Scientist: The target is a bacterial fluoroacetyl-CoA-specific thioesterase-like domain-containing protein.

Target sequence: MSQKLKQNQTSEAVLTVKPSDLASALPLTSEDSFPEVFATSRMIALMELAAARMMKPLLKQEELSVGVGVNIIHTAATTVGEEVKAVARFLKLEGKLYHFSVEVFDNGGLVGKGEHTRAIVATERLINSAKKRLNKEL

Starting minibinder: NYELIEKYNFNIQFLFGGIAKVRAEIRGYNVAFYIQGKSVVIVLNGEYEKEYIIEELDELVDIDEDIVSEYAEDLVNFAEEFIDEVQ

This is the structural model for those sequences.
């Protein structure tokens, strides 16, 4: 059954940083090089998970949430083996857009923060639309 | 109807999820239309919000500029009606 989110409602996602979560795991070729710290892209993924978990009760059978916007800063490095936690806080529903504040912490404190926006989509429409757009260009 | 798009200076932004966000100024209100499938949610001055349905739209088709143009009169009429309600 569809529910409303309450303002300032929170949800979390936790992981222990693994080698695959490091920026050094991002290279596509041997000429790409990044440090051995928790990747900003993986921090964003964790923030998305926290927000998406909050939205899960809102979803009908054939729906999922998708990320629409991300505006964050990464403020501290975290090394492999450390636990990181993302906290999403519901700010408001504006039209079709669910707005969240997002923060990430390690044992040393805040390591990233910002805002994240998600929408609910019918999975069939999303996939069919993607196929149609790509096929028309071919 | 591109005349209405120009008259109200529609700012159209297409978002992931098949959503069109259309901003305009109508009768002194900052109006935002969030269009997905058949649903149009209108936000006035960031304060008032109401959902409208355009039954002719296809729930399974992403909103594009041609659709916004085709239904621009409906969008303006919904906004005018909603403004009348909140005044």
């Amino acid at each position: 059954m569809s529910q409303k989110l309450k303002q300032n409602q929170t949800s979390e996602a936790v992981l222990t940083v693994k080698p695959s979560d490091l920026a050094s795991a991002l290279p596509l070729t041997s000429e790409d090089s990044f440090p051995e710290v928790f990747a900003t892209s993986r921090m964003i993924a964790l923030m998305e998970l926290a927000a998406a978990r909050m939205m899960k009760p809102l979803l009908k059978q054939e729906e999922l949430s998708v990320g629409v916007g991300v505006n964050i800063i990464h403020t501290a490095a975290t090394t492999v083996g450390e636990e990181v936690k993302a906290v999403a806080r519901f700010l408001k529903l504006e039209g079709k857009l669910y707005h969240f504040s997002v923060e990430v912490f390690d044992n040393g404190g805040l390591v990233g923060k910002g805002e994240h926006t998600r929408a609910i989509v019918a999975t069939e429409r999303l996939i069919n639309s993607a196929k149609k757009r790509l096929n028309k260009e071919l | 109807n591109y005349e209405l798009i120009e008259k109200y200076n529609f700012n159209i932004q297409f978002l992931f999820g098949g959503i069109a966000k259309v901003r305009a100024e109508i009768r002194g209100y900052n109006v935002a239309f969030y269009i997905q499938g058949k649903s149009v949610v209108i936000v006035l001055n960031g304060e008032y919000e109401k959902e409208y349905i355009i039954e002719e739209l296809d729930e399974l088709v992403d909103i594009d500029e041609d659709i916004v143009s085709e239904y621009a009169e409906d969008l303006v009429n919904f906004a005018e009606e909603f403004i009348d309600e909140v005044q």

All structures and binding outcomes here are predicted rather than measured.

What happens with F16K+Q36M+E49R in the binder?

Colleague: Computed binding goes down sharply, and no reliable pose emerges. Originally, loop residue Phe16 lies against the target's Val66 and Leu126, while strand residues Gln36 and Glu49 hydrogen-bond to the target backbone at Ile120 and Gly95. Lysine probably suits that hydrophobic patch poorly, but any of the mutations could be responsible.

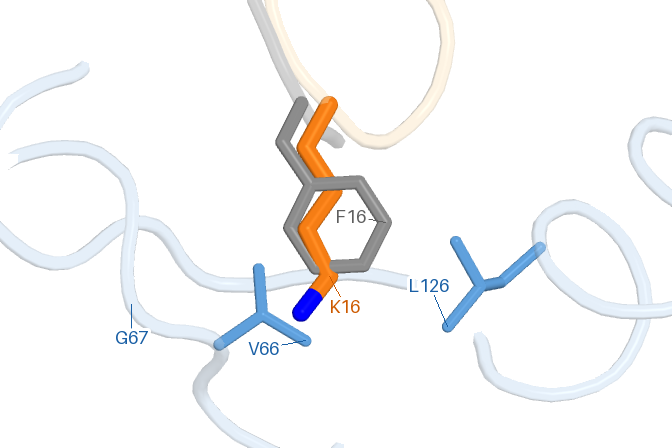
F16K, overlaid on the earlier pose, with the old side chain gray, the new one orange, and target Val66, Gly67 and Leu126 blue. In every panel, a dashed line is a polar contact in that particular model; the text follows the consensus of the predictions, so the two can differ.

Scientist: And E49L+L60E, again on the starting design?

Colleague: Predicted binding is reduced. Loop residue 60 makes fuller contact with target Arg125 and salt bridges form elsewhere, but leucine's side chain cannot keep the hydrogen bond to target Gly95. That loss may outweigh the gains.

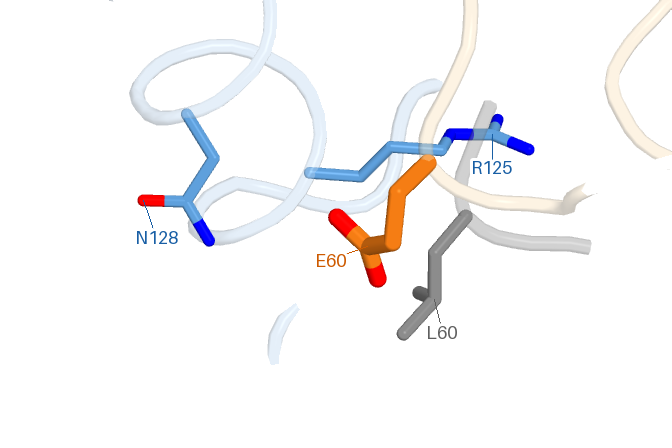
L60E beside target Arg125 and Asn128.

Scientist: What about Y34F+L60D?

Colleague: Computed binding goes up, making this the best design so far. Strand residue 34 loses its hydroxyl's bond to target Glu94, yet its ring still covers Glu94 through Leu97. Asp60, like the leucine, only grazes target Arg125. New salt bridges, from binder Lys21 to target Glu94 and binder Asp62 to target Lys132, may explain the gain.

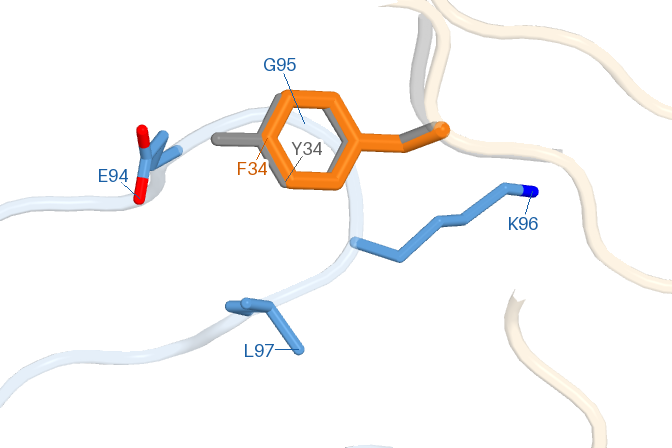
Y34F against target Glu94 through Leu97.

Scientist: With those kept, how does G17K+D62F fare?

Colleague: Predicted binding is greatly reduced, with no dependable pose. Of these loop residues, Gly17 sits near target Val66 and Val121, where lysine may not fit. Phenylalanine cannot reproduce Asp62's bonds to target Ser129 and Lys132.

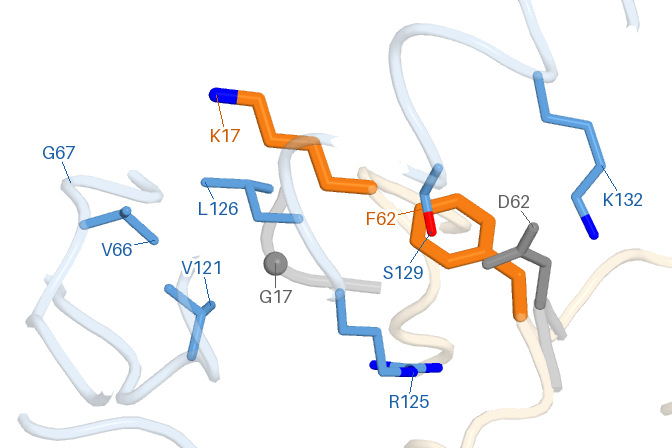
G17K+D62F overlaid on the earlier pose, near target Val66, Val121, Ser129 and Lys132.

Scientist: And L15Q+G18R+E51M?

Colleague: Computed binding goes far down, and the binder's placement is uncertain. Among these strand residues, only Leu15 has substantial contacts beforehand, with target Val68 and Leu97. Polar glutamine may suit them poorly, though the other mutations could also hurt.

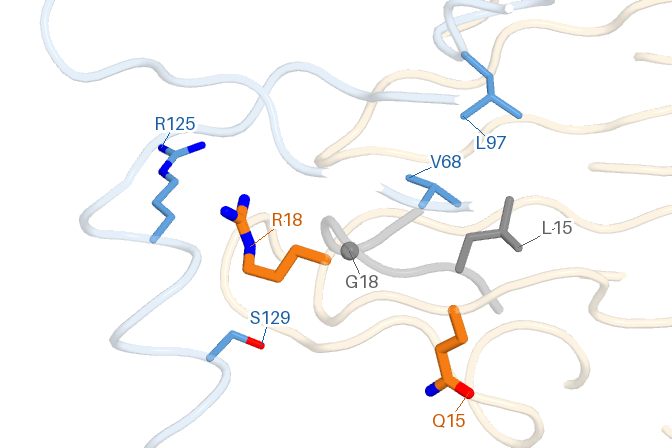
L15Q+G18R with target Val68, Leu97, Arg125 and Ser129.

Scientist: What does F16M+V68I do?

Colleague: Predicted binding is improved, and both mutations carry forward. Met16 keeps phenylalanine's contacts with target Val66 and Leu126 and adds the target's Val68, perhaps because a flexible chain follows the surface better. The binder's own residue 68, in a helix, has no lasting target contact either way, though an indirect contribution is possible.

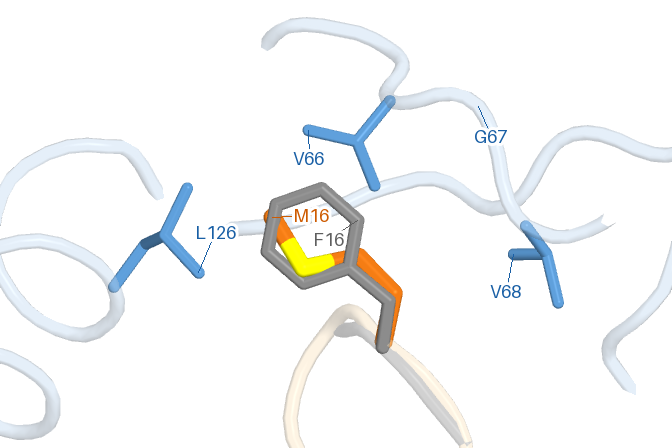
F16M among target Val66, Val68 and Leu126.

Scientist: How about E49Q+E59P+I67V?

Colleague: Computed binding goes up, so this candidate becomes the best design so far. Gln49, whose amide can both donate and accept hydrogen bonds, engages the target backbone at Leu93 as well as Gly95. Loop residue 59 keeps its backbone bond to target Arg125, and binder Asp60 gains a salt bridge there, possibly steadied by proline. Helix residue 67 stays off the interface. The credit cannot be divided.

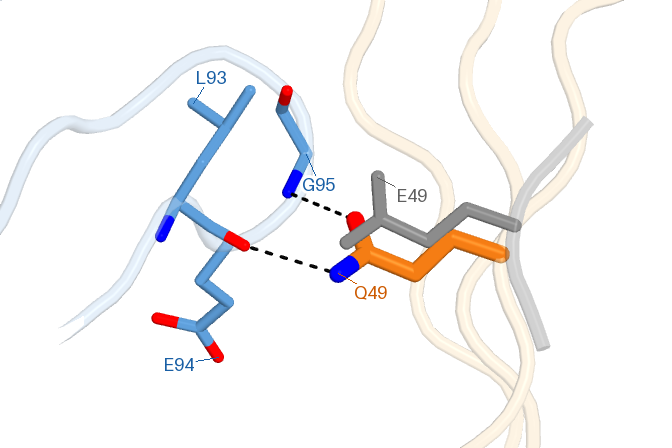
E49Q beside target Leu93, Glu94 and Gly95.

Scientist: What comes of I19K+F34L+Q36L?

Colleague: Predicted binding is much reduced, and no convincing complex forms. All three original strand residues rest against target Lys96. Lys19 might repel it, Leu34 lacks the broad ring, and Leu36 cannot make glutamine's hydrogen bond to target Ile120.

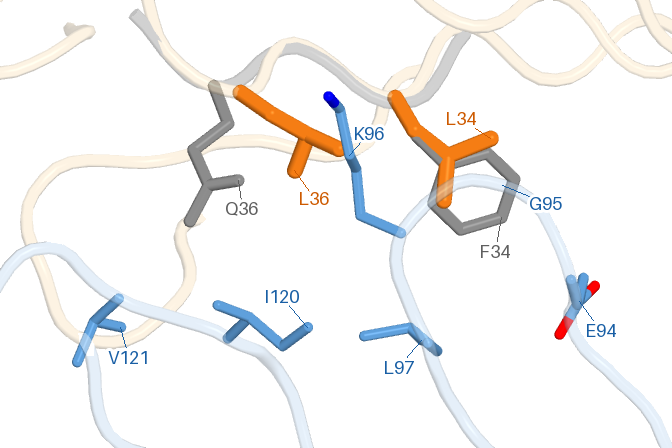
F34L+Q36L overlaid on the earlier pose, near target Glu94 through Leu97 and Ile120.

Scientist: And S39N+V41I+V43I, along one strand?

Colleague: Computed binding goes down steeply. Residues 39 and 41 keep their contacts around target Gly95 and Lys96, and Ile43 reaches target Glu94. However, binder Gln49 loses its backbone bonds and Phe34 leaves target Lys96. The added bulk may displace better contacts.

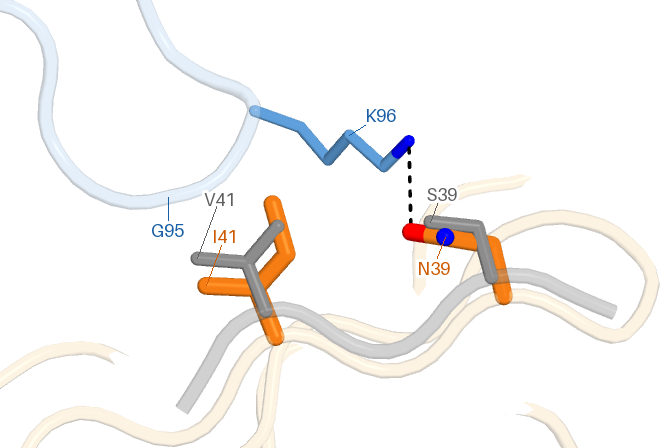
S39N+V41I against target Gly95 and Lys96.

Scientist: How does M16F+G17V turn out?

Colleague: Predicted binding is strongly reduced. Val17 presses on target Leu126, which glycine only brushes. Residue 16 trades target Val68 for Val121, and binder Leu15 also loses that Val68 contact, suggesting a shifted loop.

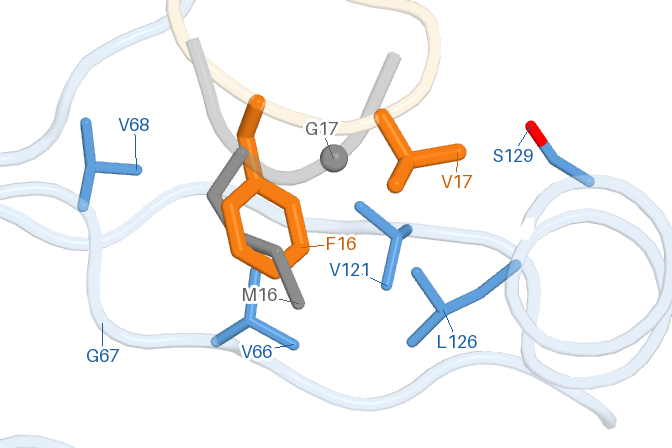
M16F+G17V with target Val66, Val68, Val121 and Leu126.

Scientist: What about G17I+Q49N?

Colleague: Computed binding goes down heavily, leaving no trustworthy pose. Isoleucine may crowd glycine's place beside target Val66, Val121 and Leu126, while asparagine may be too short for Gln49's bonds to the target backbone.

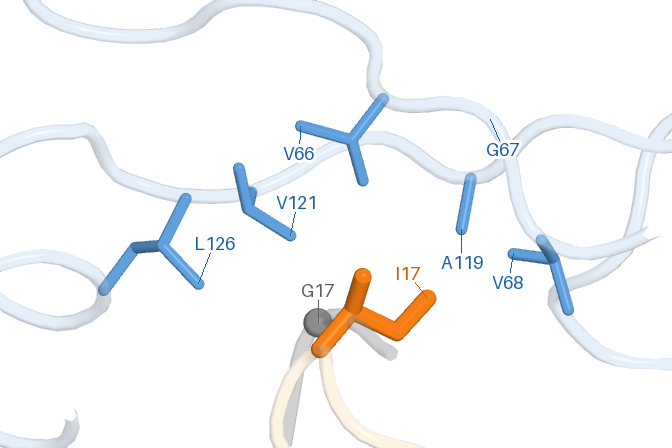
G17I near target Val66, Val121 and Leu126.

Scientist: And V41K+D60S+D62K?

Colleague: Predicted binding is sharply reduced. Residue 41 gains a hydrogen bond to target Gly95 but leaves Lys96. The binder's loop loses its salt bridges to target Arg125 and Lys132, plus its hydrogen bonds to Arg125 and Ser129. That positively charged helix probably needs acidic partners.

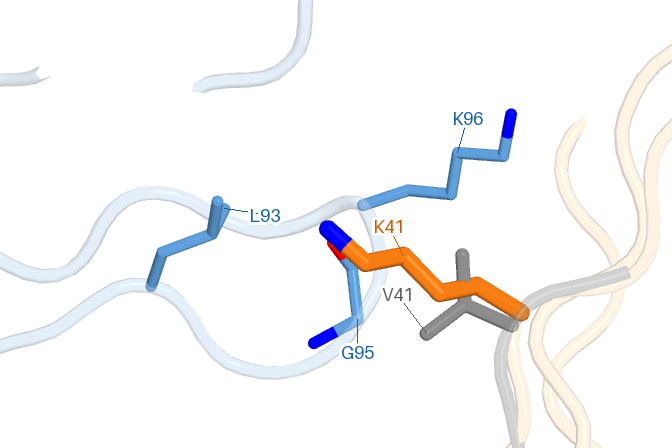
V41K beside target Leu93, Gly95 and Lys96.

Scientist: What does K21I+E51T give?

Colleague: Computed binding goes far down. Strand residue 21 exchanges its salt bridge with target Glu94 for a glancing touch on Leu97, plausibly the main cost. Residue 51 loses only a faint contact with target Lys96, though binder Met16 and Ile19 also lose packing.

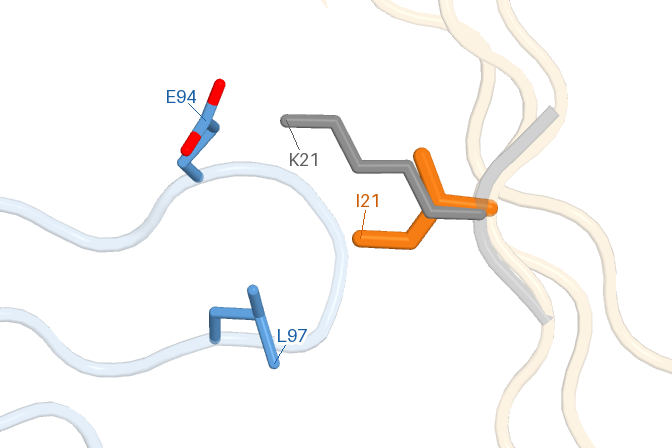
K21I near target Glu94 and Leu97.

Scientist: How does Q49H+D60E fare?

Colleague: Predicted binding is reduced. Glu60 preserves the salt bridge to target Arg125, but His49 holds only the backbone of target Leu93, releasing Gly95. A rigid ring may span those sites less readily than glutamine.

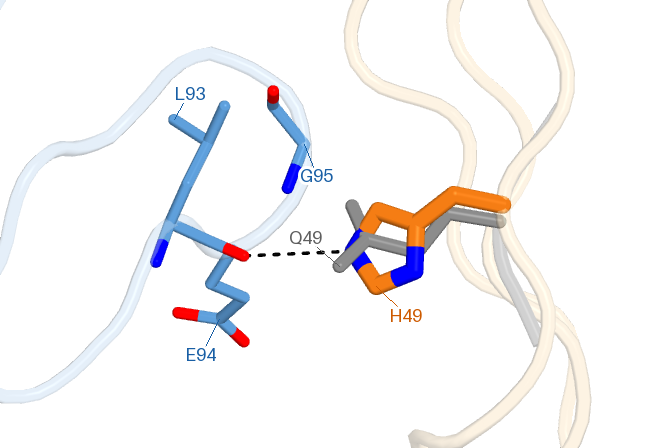
Q49H beside target Leu93, Glu94 and Gly95.

Scientist: And L15Q+D62N?

Colleague: Computed binding goes down a long way. Gln15 leaves target Val68 and Leu97, although binder Phe14 moves in. Neutral Asn62 keeps the hydrogen bond to target Ser129 but loses the Lys132 salt bridge. Both hydrophobic packing and charge pairing may matter here.

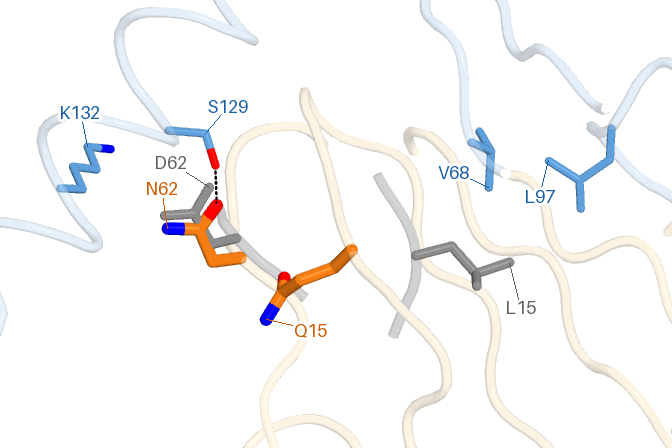
L15Q+D62N with target Val68, Leu97, Ser129 and Lys132.

Scientist: What happens with G17R+D62E?

Colleague: Predicted binding is greatly reduced. Arg17 brings positive charge close to target Arg133, which likely repels it, and binder Met16 loses target Val68 and Leu126. Glu62 still bonds to target Ser129 but no longer pairs with Lys132.

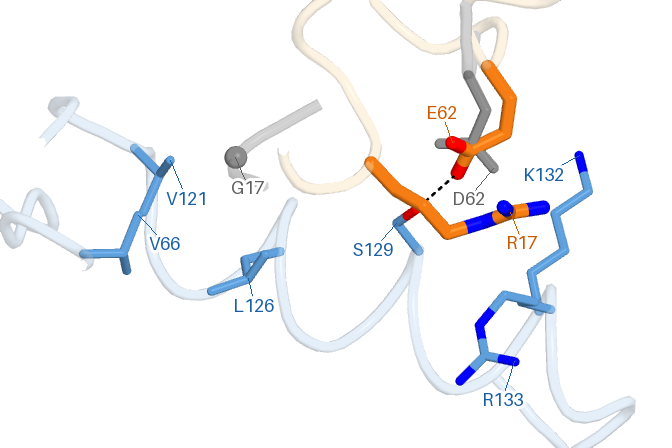
G17R+D62E near target Leu126, Ser129, Lys132 and Arg133.

Scientist: How about M16A+D60E?

Colleague: Computed binding goes down. Ala16 retains target Val68 but seems too short for Val66 and Leu126. Glu60 makes a backbone hydrogen bond to target Arg125 in place of the salt bridge.

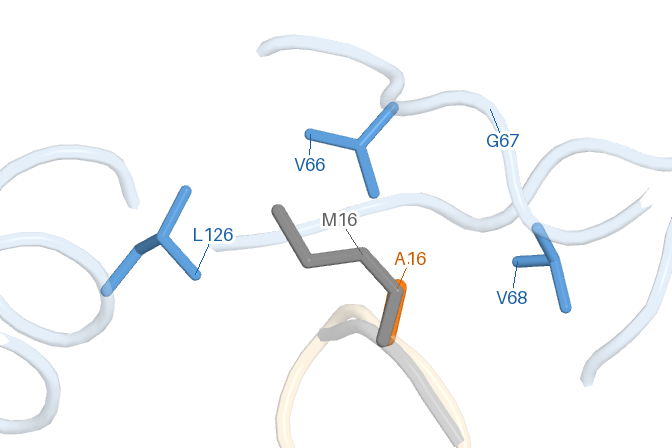
M16A among target Val66, Val68 and Leu126.

Scientist: And V41K+Q49N?

Colleague: Predicted binding is much reduced. Lys41 keeps target Gly95 but loses the like-charged Lys96. Asn49 merely skims target Leu93 and Gly95 without hydrogen bonds, suggesting that glutamine's extra length matters.

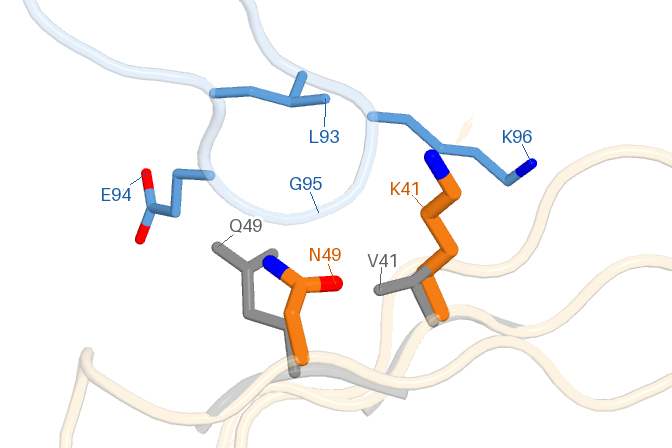
V41K+Q49N against target Leu93 through Lys96.

Scientist: What does F34Y+Q49R do?

Colleague: Computed binding goes down sharply. Tyr34 regains its hydrogen bond to target Glu94, while Arg49 holds target Gly95 but loses Leu93, and binder Ile19 leaves target Lys96. These modest changes do not fully explain so large a drop.

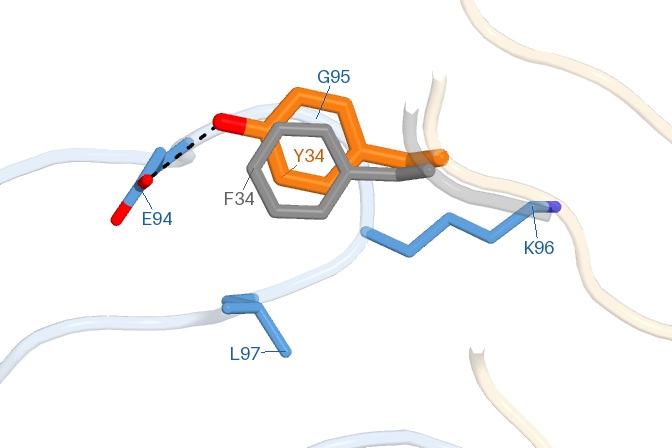
F34Y against target Glu94 through Leu97.

Scientist: Which candidate is best overall?

Colleague: The one carrying F16M+Y34F+E49Q+E59P+L60D+I67V+V68I. Its predicted binding is greatly improved over the start, and its interface is modelled with confidence.

Final sequence: NYELIEKYNFNIQFLMGGIAKVRAEIRGYNVAFFIQGKSVVIVLNGEYQKEYIIEELDPDVDIDEDVISEYAEDLVNFAEEFIDEVQ

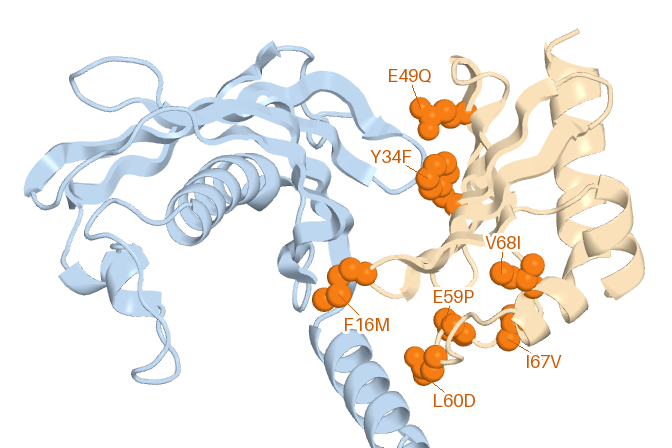
The final complex, with the target pale blue, the binder pale orange and the mutated side chains as orange spheres.

Scientist: So what does this target want from a binder?

Colleague: The predictions favor three features, although mutations come in groups here, so individual preferences are inferences.

First, the target's hydrophobic patch of Val66, Val68, Leu97 and Leu126 favors sizeable nonpolar side chains, as in binder Leu15 and Met16, with a small Gly17 alongside.

Second, the target's turn from Leu93 to Leu97 favors a closely fitted sheet. The binder supplies Phe34's ring, nonpolar Ile19 and compact Val41 for packing, Lys21 to pair with target Glu94, and Ser39 to bond with target Lys96. Binder Gln36 and Gln49 offer amides long enough to reach the target backbone.

Third, the target helix bearing Arg125, Ser129 and Lys132 favors short acidic side chains at binder positions 60 and 62, beside a backbone bond from Pro59.

The predictions argue against enlarging binder residue 17, making 15 or 16 polar, shrinking 16, adding bulk around 41, replacing Gln49, or removing the charges at 21, 60 and 62.